Fitting a nanobody to a Nocardiopsis Ig-like domain

How can a nanobody cover exposed tryptophans and methionines while satisfying the charged and polar groups beside them? That is the problem posed by this site on an Ig-like domain-containing protein from Nocardiopsis.

Target: MKHKRSTFLTTALAAAATAALLHAQPAWADTSCLSVPTDPALSASGTHVSAGARNGCGALTVLWLVRLATPTQPRTIQERALPAGTEGTVHVDCRRTGTHSYQAVVWDPNMMFNRTSSTVTLTC

Starting nanobody: QVQLVESGGGSVQAGGSLRLSCAASGNITDNMVFGWFRQAPGKEREGVAALIPFIGRTYYADSVKGRFTVSLDNAKNTVYLQMNSLKPEDTALYYCAARDFLRDGGGGDLRDYAYWGQGTQVTVSA

The two are predicted to dock like this:
């Protein structure tokens, strides 16, 4: 019942996805003042990995881009301050690093909750 | 697959100090976040402090900032909550909890913490 109705919405383009309804994964996760960060992605030149987020909370937060460790290279963390009510991106130079898994994370100012991107494996 | 066991609770007079311990065992990873929560009788469970070893940060609720300190002994997989300048309003059952730093937490709800201890009682008399 749920997802078959999504095909009805090809004429409505962007709005179609919500029809399946019934019932719904628990929605309480969607009340966060933080956006889910974008999945890390390579730049067009293949030299950097980037992710973005929006801070709808009332105070300063931090967006992190994590490149996970491999047997030959240590984990790295890049951070970007996100003032209240702003959005932004964080970048890391990935030249000569090869294949790594990446994840973006943003935490609320009181560090009681977070939003996290998918983990993405990228070769640079 | 993580077990958490709190200890160190007890009774003290206002102005006193206690140190709580949370021994973690099982499948502990570098991504773990440790949180301390408390629940007073008739009230909802609330966050007190968090320790995020992955990024080297600690965080505190405003009501305890400057009085409580959370720390980790990696060799023992034990998280501590040092509680100083205790007040009667700090009286509660204190819980240690754990979650993965990199897992999406959604709305900042207690359900974000996958592992919980059984709690240790702290009582502060006037």
């Amino acid at each position: 019942m749920k997802h078959k109705r999504s095909t009805f919405l090809t004429t409505a383009l962007a709005a179609a996805a919500t029809a399946a309804l019934l019932h719904a994964q628990p929605a309480w996760a969607d009340t966060s003042c933080l956006s889910v960060p974008t999945d890390p992605a390579l730049s067009a030149s293949g030299t950097h990995v980037s992710a973005g987020a929006r801070n709808g909370c009332g105070a300063l937060t931090v967006l992190w881009l994590v490149r996970l460790a491999t047997p030959t290279q240590p984990r790295t963390i890049q951070e970007r301050a996100l003032p209240a009510g702003t959005e932004g991106t964080v970048h890391v130079d990935c030249r000569r690093t090869g294949t790594h898994s990446y994840q973006a994370v943003v935490w609320d100012p009181n560090m009681m909750f977070n939003r996290t991107s998918s983990t993405v494996t990228l070769t640079c | 697959q993580v077990q958490l066991v709190e200890s160190g609770g007890g009774s003290v007079q206002a102005g006193g100090s206690l140190r709580l311990s949370c021994a973690a065992s099982g499948n502990i990873t570098d991504n773990m976040v440790f949180g301390w929560f408390r629940q007073a009788p008739g009230k909802e469970r609330e966050g007190v402090a968090a320790l995020i070893p992955f990024i080297g940060r600690t965080y505190y609720a405003d009501s305890v900032k400057g009085r409580f300190t959370v720390s980790l002994d990696n060799a023992k997989n034990t998280v501590y909550l040092q509680m100083n300048s205790l007040k009667p309003e700090d009286t509660a059952l204190y819980y240690c909890a754990a979650r993965d730093f990199l897992r999406d937490g959604g709305g900042g709800d207690l359900r974000d913490y996958a592992y919980w201890g059984q709690g240790t009682q702290v009582t502060v008399s006037a």

Every structure and every verdict on binding here comes from computation, not measurement. Numbering is sequential along each chain rather than by an antibody scheme. Each design edits the running best, initially the starting nanobody.

Problem: Does I to V at position 52, in CDR2, enhance affinity, reduce it or leave it unchanged?

Solution: It enhances predicted affinity and enters the running best. Isoleucine lies against target W107 and M111; valine, one carbon smaller, keeps M111. The pose shifts, bringing binder F37, F54 and Y59 against target F113, W64 and N110, respectively. This packing may outweigh the backbone hydrogen bonds that CDR3 loses.

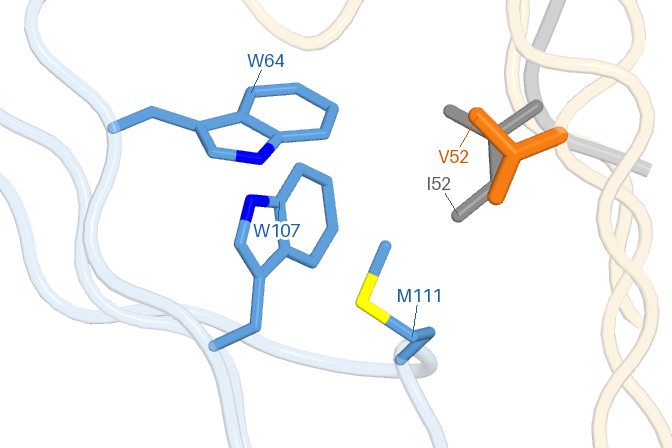
I to V at position 52 with target W64, W107 and M111, showing the old side chain in gray, the new in orange and target residues in blue. Each close-up shows one of several predicted models, with close polar atoms joined by dashes; the text goes by what most predictions agree on, which may be fewer bonds.

Problem: What happens to affinity with G to W at position 107, in CDR3?

Solution: Predicted affinity falls sharply. Glycine grazes target N114, whereas tryptophan finds no steady partner and the nanobody sits differently. The loop may need glycine's smallness or flexibility.

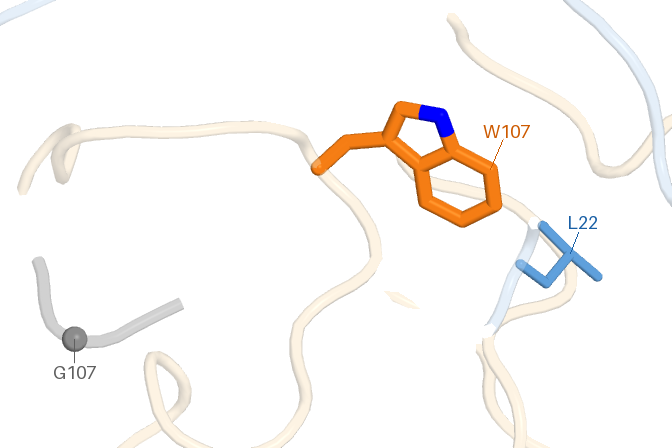
G to W at position 107 with target L22.

Problem: Are G to Y at position 106 and L to Q at position 110, both in CDR3, deleterious together?

Solution: Yes, severely so in the prediction. Binder G106 brushes target N114, R115 and T116, and binder L110 rests on target W28. Neither replacement holds a contact, and the pose shifts. Either edit could be responsible.

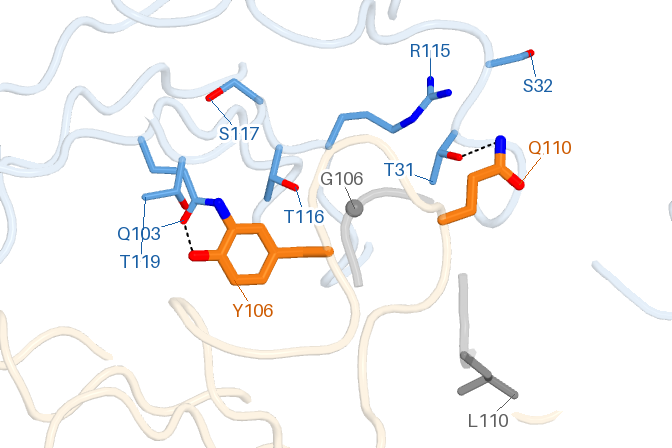
G to Y at position 106 and L to Q at position 110 with target T31, R115 and T116.

Problem: Should we expect G to R at position 106 with L to N at position 110 to keep, gain or lose binding?

Solution: Expect a large loss. Arginine only skims target W28, M112 and F113, while asparagine gives up leucine's packing against target W28. Both designs at these positions sacrifice a glycine and a hydrophobic side chain, so the causes remain entangled.

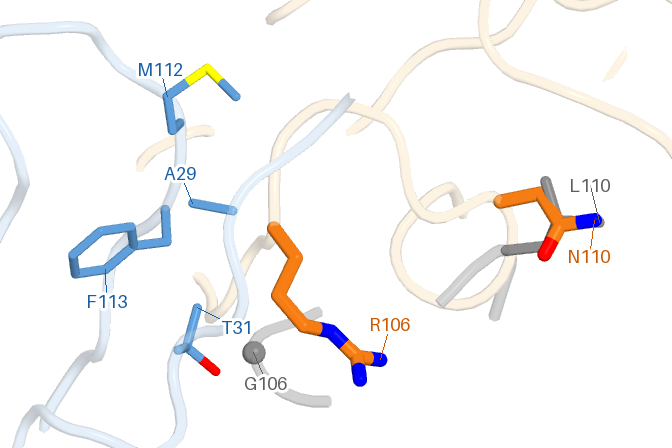
G to R at position 106 and L to N at position 110 with target M112 and F113.

Problem: Would A to E at position 50, in CDR2, with F to P at position 101, in CDR3, disrupt binding?

Solution: Yes, predicted binding is badly disrupted. Alanine sits against target M112, and phenylalanine among target W64, V66, R75, V105 and W107. The edited nanobody cannot be placed reliably, so a buried charge and a missing ring are only possible explanations.

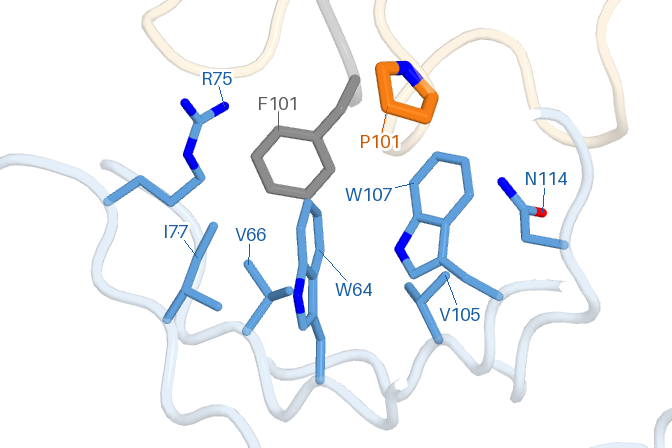
F to P at position 101 with target W64, V66, V105 and W107.

Problem: Classify Y to T at position 59, in CDR2, with R to K at position 99, in CDR3, as affinity-enhancing, affinity-reducing or neutral.

Solution: Affinity-enhancing, as modelled, and both edits carry forward. Threonine keeps tyrosine's packing on target N110 and M111 and adds a hydrogen bond to the N110 backbone. Lysine retains arginine's hydrogen bond to target N114 but drops its contacts with W107 and M112. The added bond may help, though neither edit is tested alone.

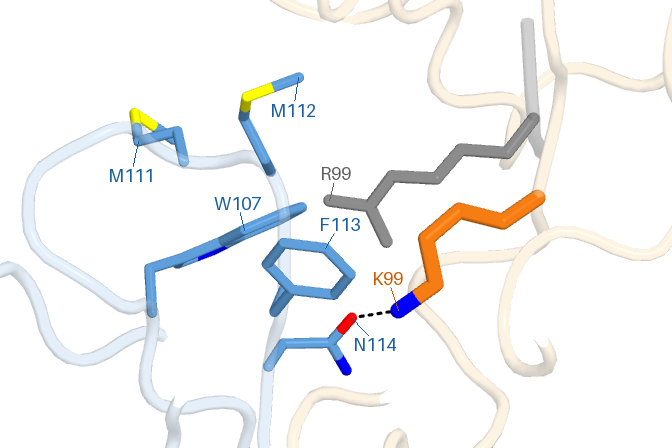
R to K at position 99 with target W107, M112 and N114.

Problem: How does affinity respond to F to Q at position 101?

Solution: Computed affinity falls steeply. Phenylalanine touches target W64, P74 and W107; glutamine keeps only W107 of these, although it hydrogen-bonds to target N114. An amide seems a poor substitute for a ring in these hydrophobic surroundings.

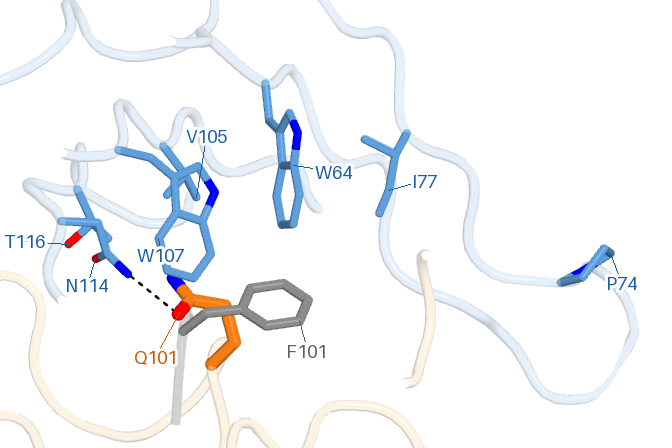
F to Q at position 101 with target W64, P74, W107 and N114.

Problem: Is N to Q at position 31, in CDR1, with V to A at position 52 deleterious?

Solution: Yes, it is predicted to be highly deleterious. The longer amide trades a hydrogen bond with the target T72 backbone for one with target R75. Alanine loses valine's faint contacts with target W64, W107 and M111. Elsewhere, binder D104 loses its salt bridge to target R115, which a new one from binder D30 to target R75 apparently cannot offset.

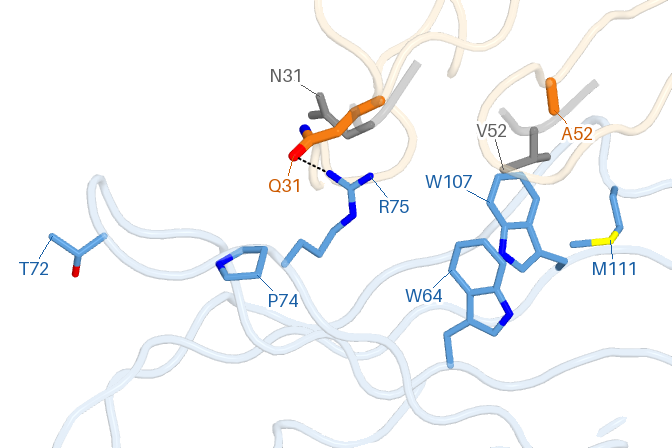
N to Q at position 31 and V to A at position 52 with target T72, R75 and W107.

Problem: Is F to W at position 101 with Y to H at position 113, both in CDR3, likely to keep, gain or lose binding?

Solution: It is expected to lose a great deal. Tryptophan still covers target W64, P74 and W107, but the backbone hydrogen bond to target N114 disappears and the pose shifts. Histidine loses tyrosine's packing on target M112 and F113 and its hydrogen bond to the M112 backbone. The larger ring therefore cannot be blamed alone.

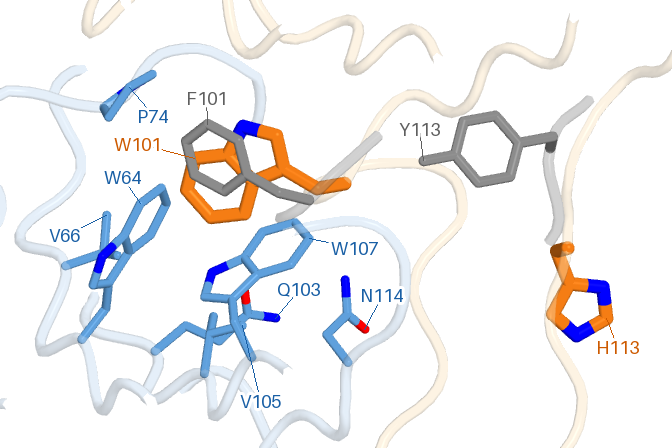
F to W at position 101 and Y to H at position 113 with target W64, P74 and W107.

Problem: Would R to H at position 57, in CDR2, disrupt binding?

Solution: Yes, modelled binding suffers greatly. Arginine forms a salt bridge with target E79 and lies along target M111. Histidine, shorter and mostly uncharged, merely brushes target W107 and P109 in a shifted pose. Reach and charge probably both matter.

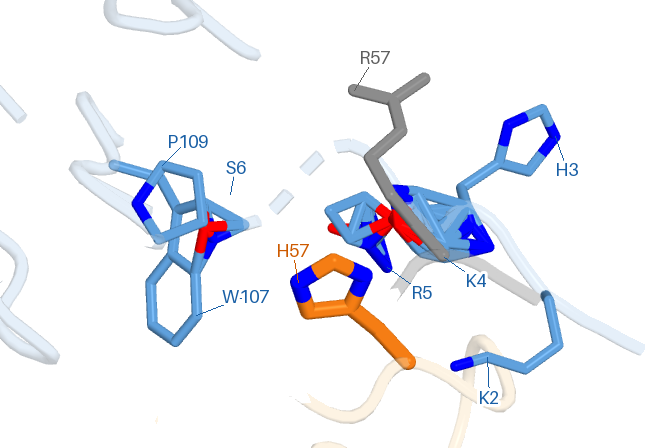
R to H at position 57 with target W107 and P109.

Problem: How would you classify F to V at position 54, in CDR2, with G to Y at position 107?

Solution: Strongly affinity-reducing, by prediction. Phenylalanine rests on target P74 and I77, and glycine grazes target Q25, D30 and T31. No dependable pose emerges after the edits. Bulk at binder position 107 is again suspect, but losing the ring at 54 may contribute.

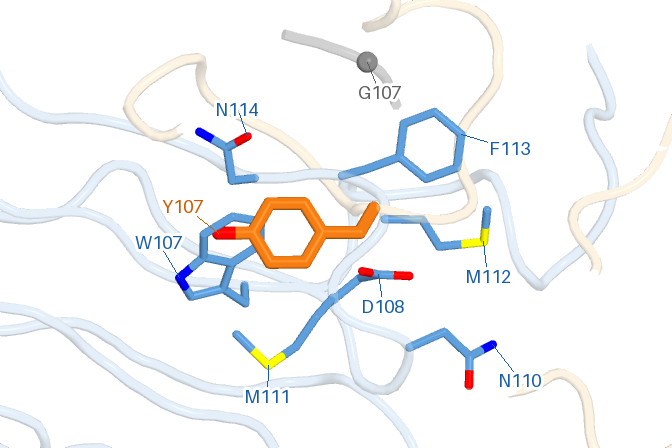
G to Y at position 107 with target M112, F113 and N114.

Problem: What happens to affinity with L to W at position 102 and D to Q at position 104, both in CDR3?

Solution: Predicted affinity drops sharply. Leucine nestles among target V66, L68, T72, Q73 and Q103, while tryptophan hardly reaches target Q103 and T116. Glutamine still hydrogen-bonds to target T116 but cannot make aspartate's salt bridge with target R115. Poorer fit and lost charge are both plausible causes.

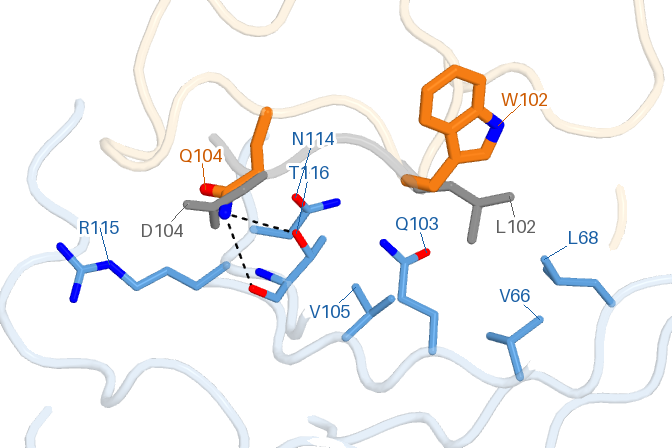
L to W at position 102 and D to Q at position 104 with target L68, Q103, R115 and T116.

Problem: Is D to N at position 30, in CDR1, with D to G at position 109, in CDR3, deleterious?

Solution: No, the pair is predicted to be advantageous and joins the running best. Asparagine lies against target P74 as aspartate does, and position 109 still only skims target Q25, A29 and F113. Both edits remove a negative charge, but the contacts do not explain the gain.

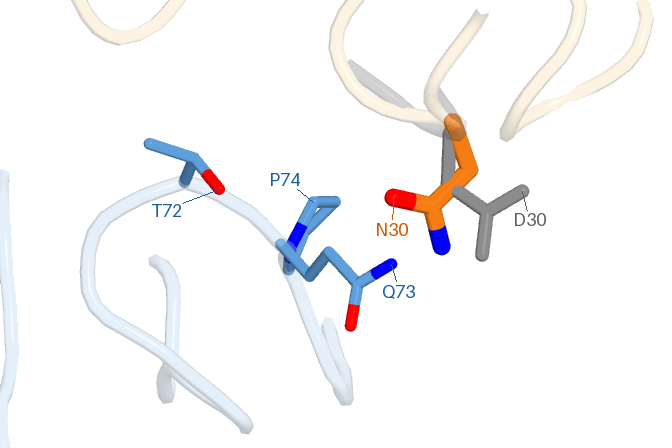
D to N at position 30 with target T72, Q73 and P74.

Problem: Should N to S at position 30 with R to L at position 103, in CDR3, keep, gain or lose binding?

Solution: It is expected to keep about the same binding, so the running best stands. Serine loosens asparagine's contact with target P74. Position 103, previously just grazing target N114 and T116, now hydrogen-bonds to N114 through its backbone. These changes may cancel or simply matter little.

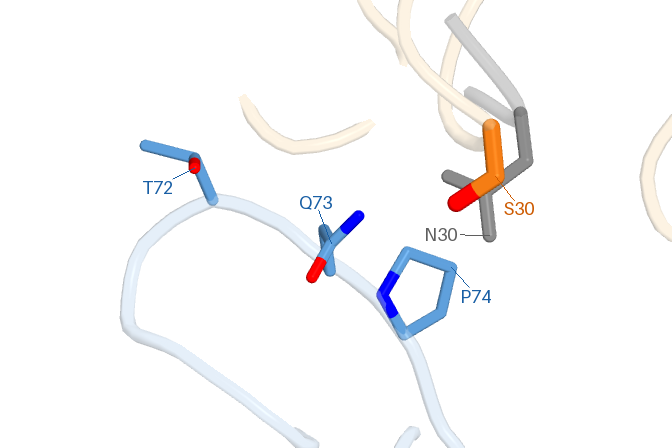
N to S at position 30 with target T72, Q73 and P74.

Problem: Would K to T at position 99 disrupt binding?

Solution: Yes, computed binding is far weaker. Threonine touches target W107 but loses lysine's hydrogen bond to target N114. The pose shifts, and CDR1 loses contacts with target T72 and P74. Since arginine also makes that bond, a long, basic side chain seems to suit this position.

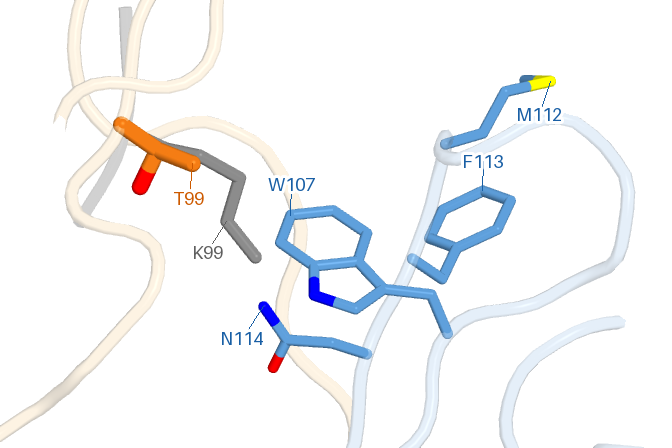
K to T at position 99 with target W107 and N114.

The best design overall carries I to V at position 52, Y to T at 59, R to K at 99, D to N at 30 and D to G at 109. Its predicted binding is far better than the starting nanobody's, and its interface is modelled with confidence.

Final nanobody: QVQLVESGGGSVQAGGSLRLSCAASGNITNNMVFGWFRQAPGKEREGVAALVPFIGRTTYADSVKGRFTVSLDNAKNTVYLQMNSLKPEDTALYYCAAKDFLRDGGGGGLRDYAYWGQGTQVTVSA

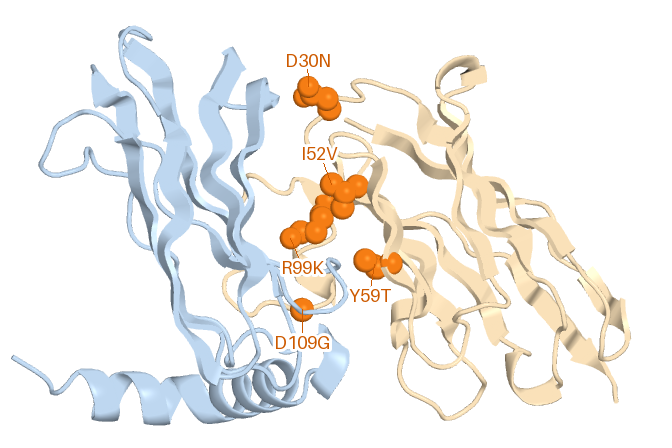
The final complex, with the target pale blue, the binder pale orange and side chains that differ from the start as orange spheres.

What does this target want? In CDR3, the predictions favor phenylalanine at 101 against target W64, P74 and W107, and a long hydrogen-bond donor at 99 reaching target N114. In CDR2, they favor arginine at 57 opposite target E79, and valine over isoleucine at 52.

Paired edits suggest, less firmly, aromatic rings at binder positions 54 and 113, leucines at 102 and 110, threonine at 59, uncharged residues at 30 and 109, and an acid at 104 facing target R115. The predictions argue against bulky replacements in the glycine stretch of CDR3, a polar amide at 101, and short side chains at 57 or 99.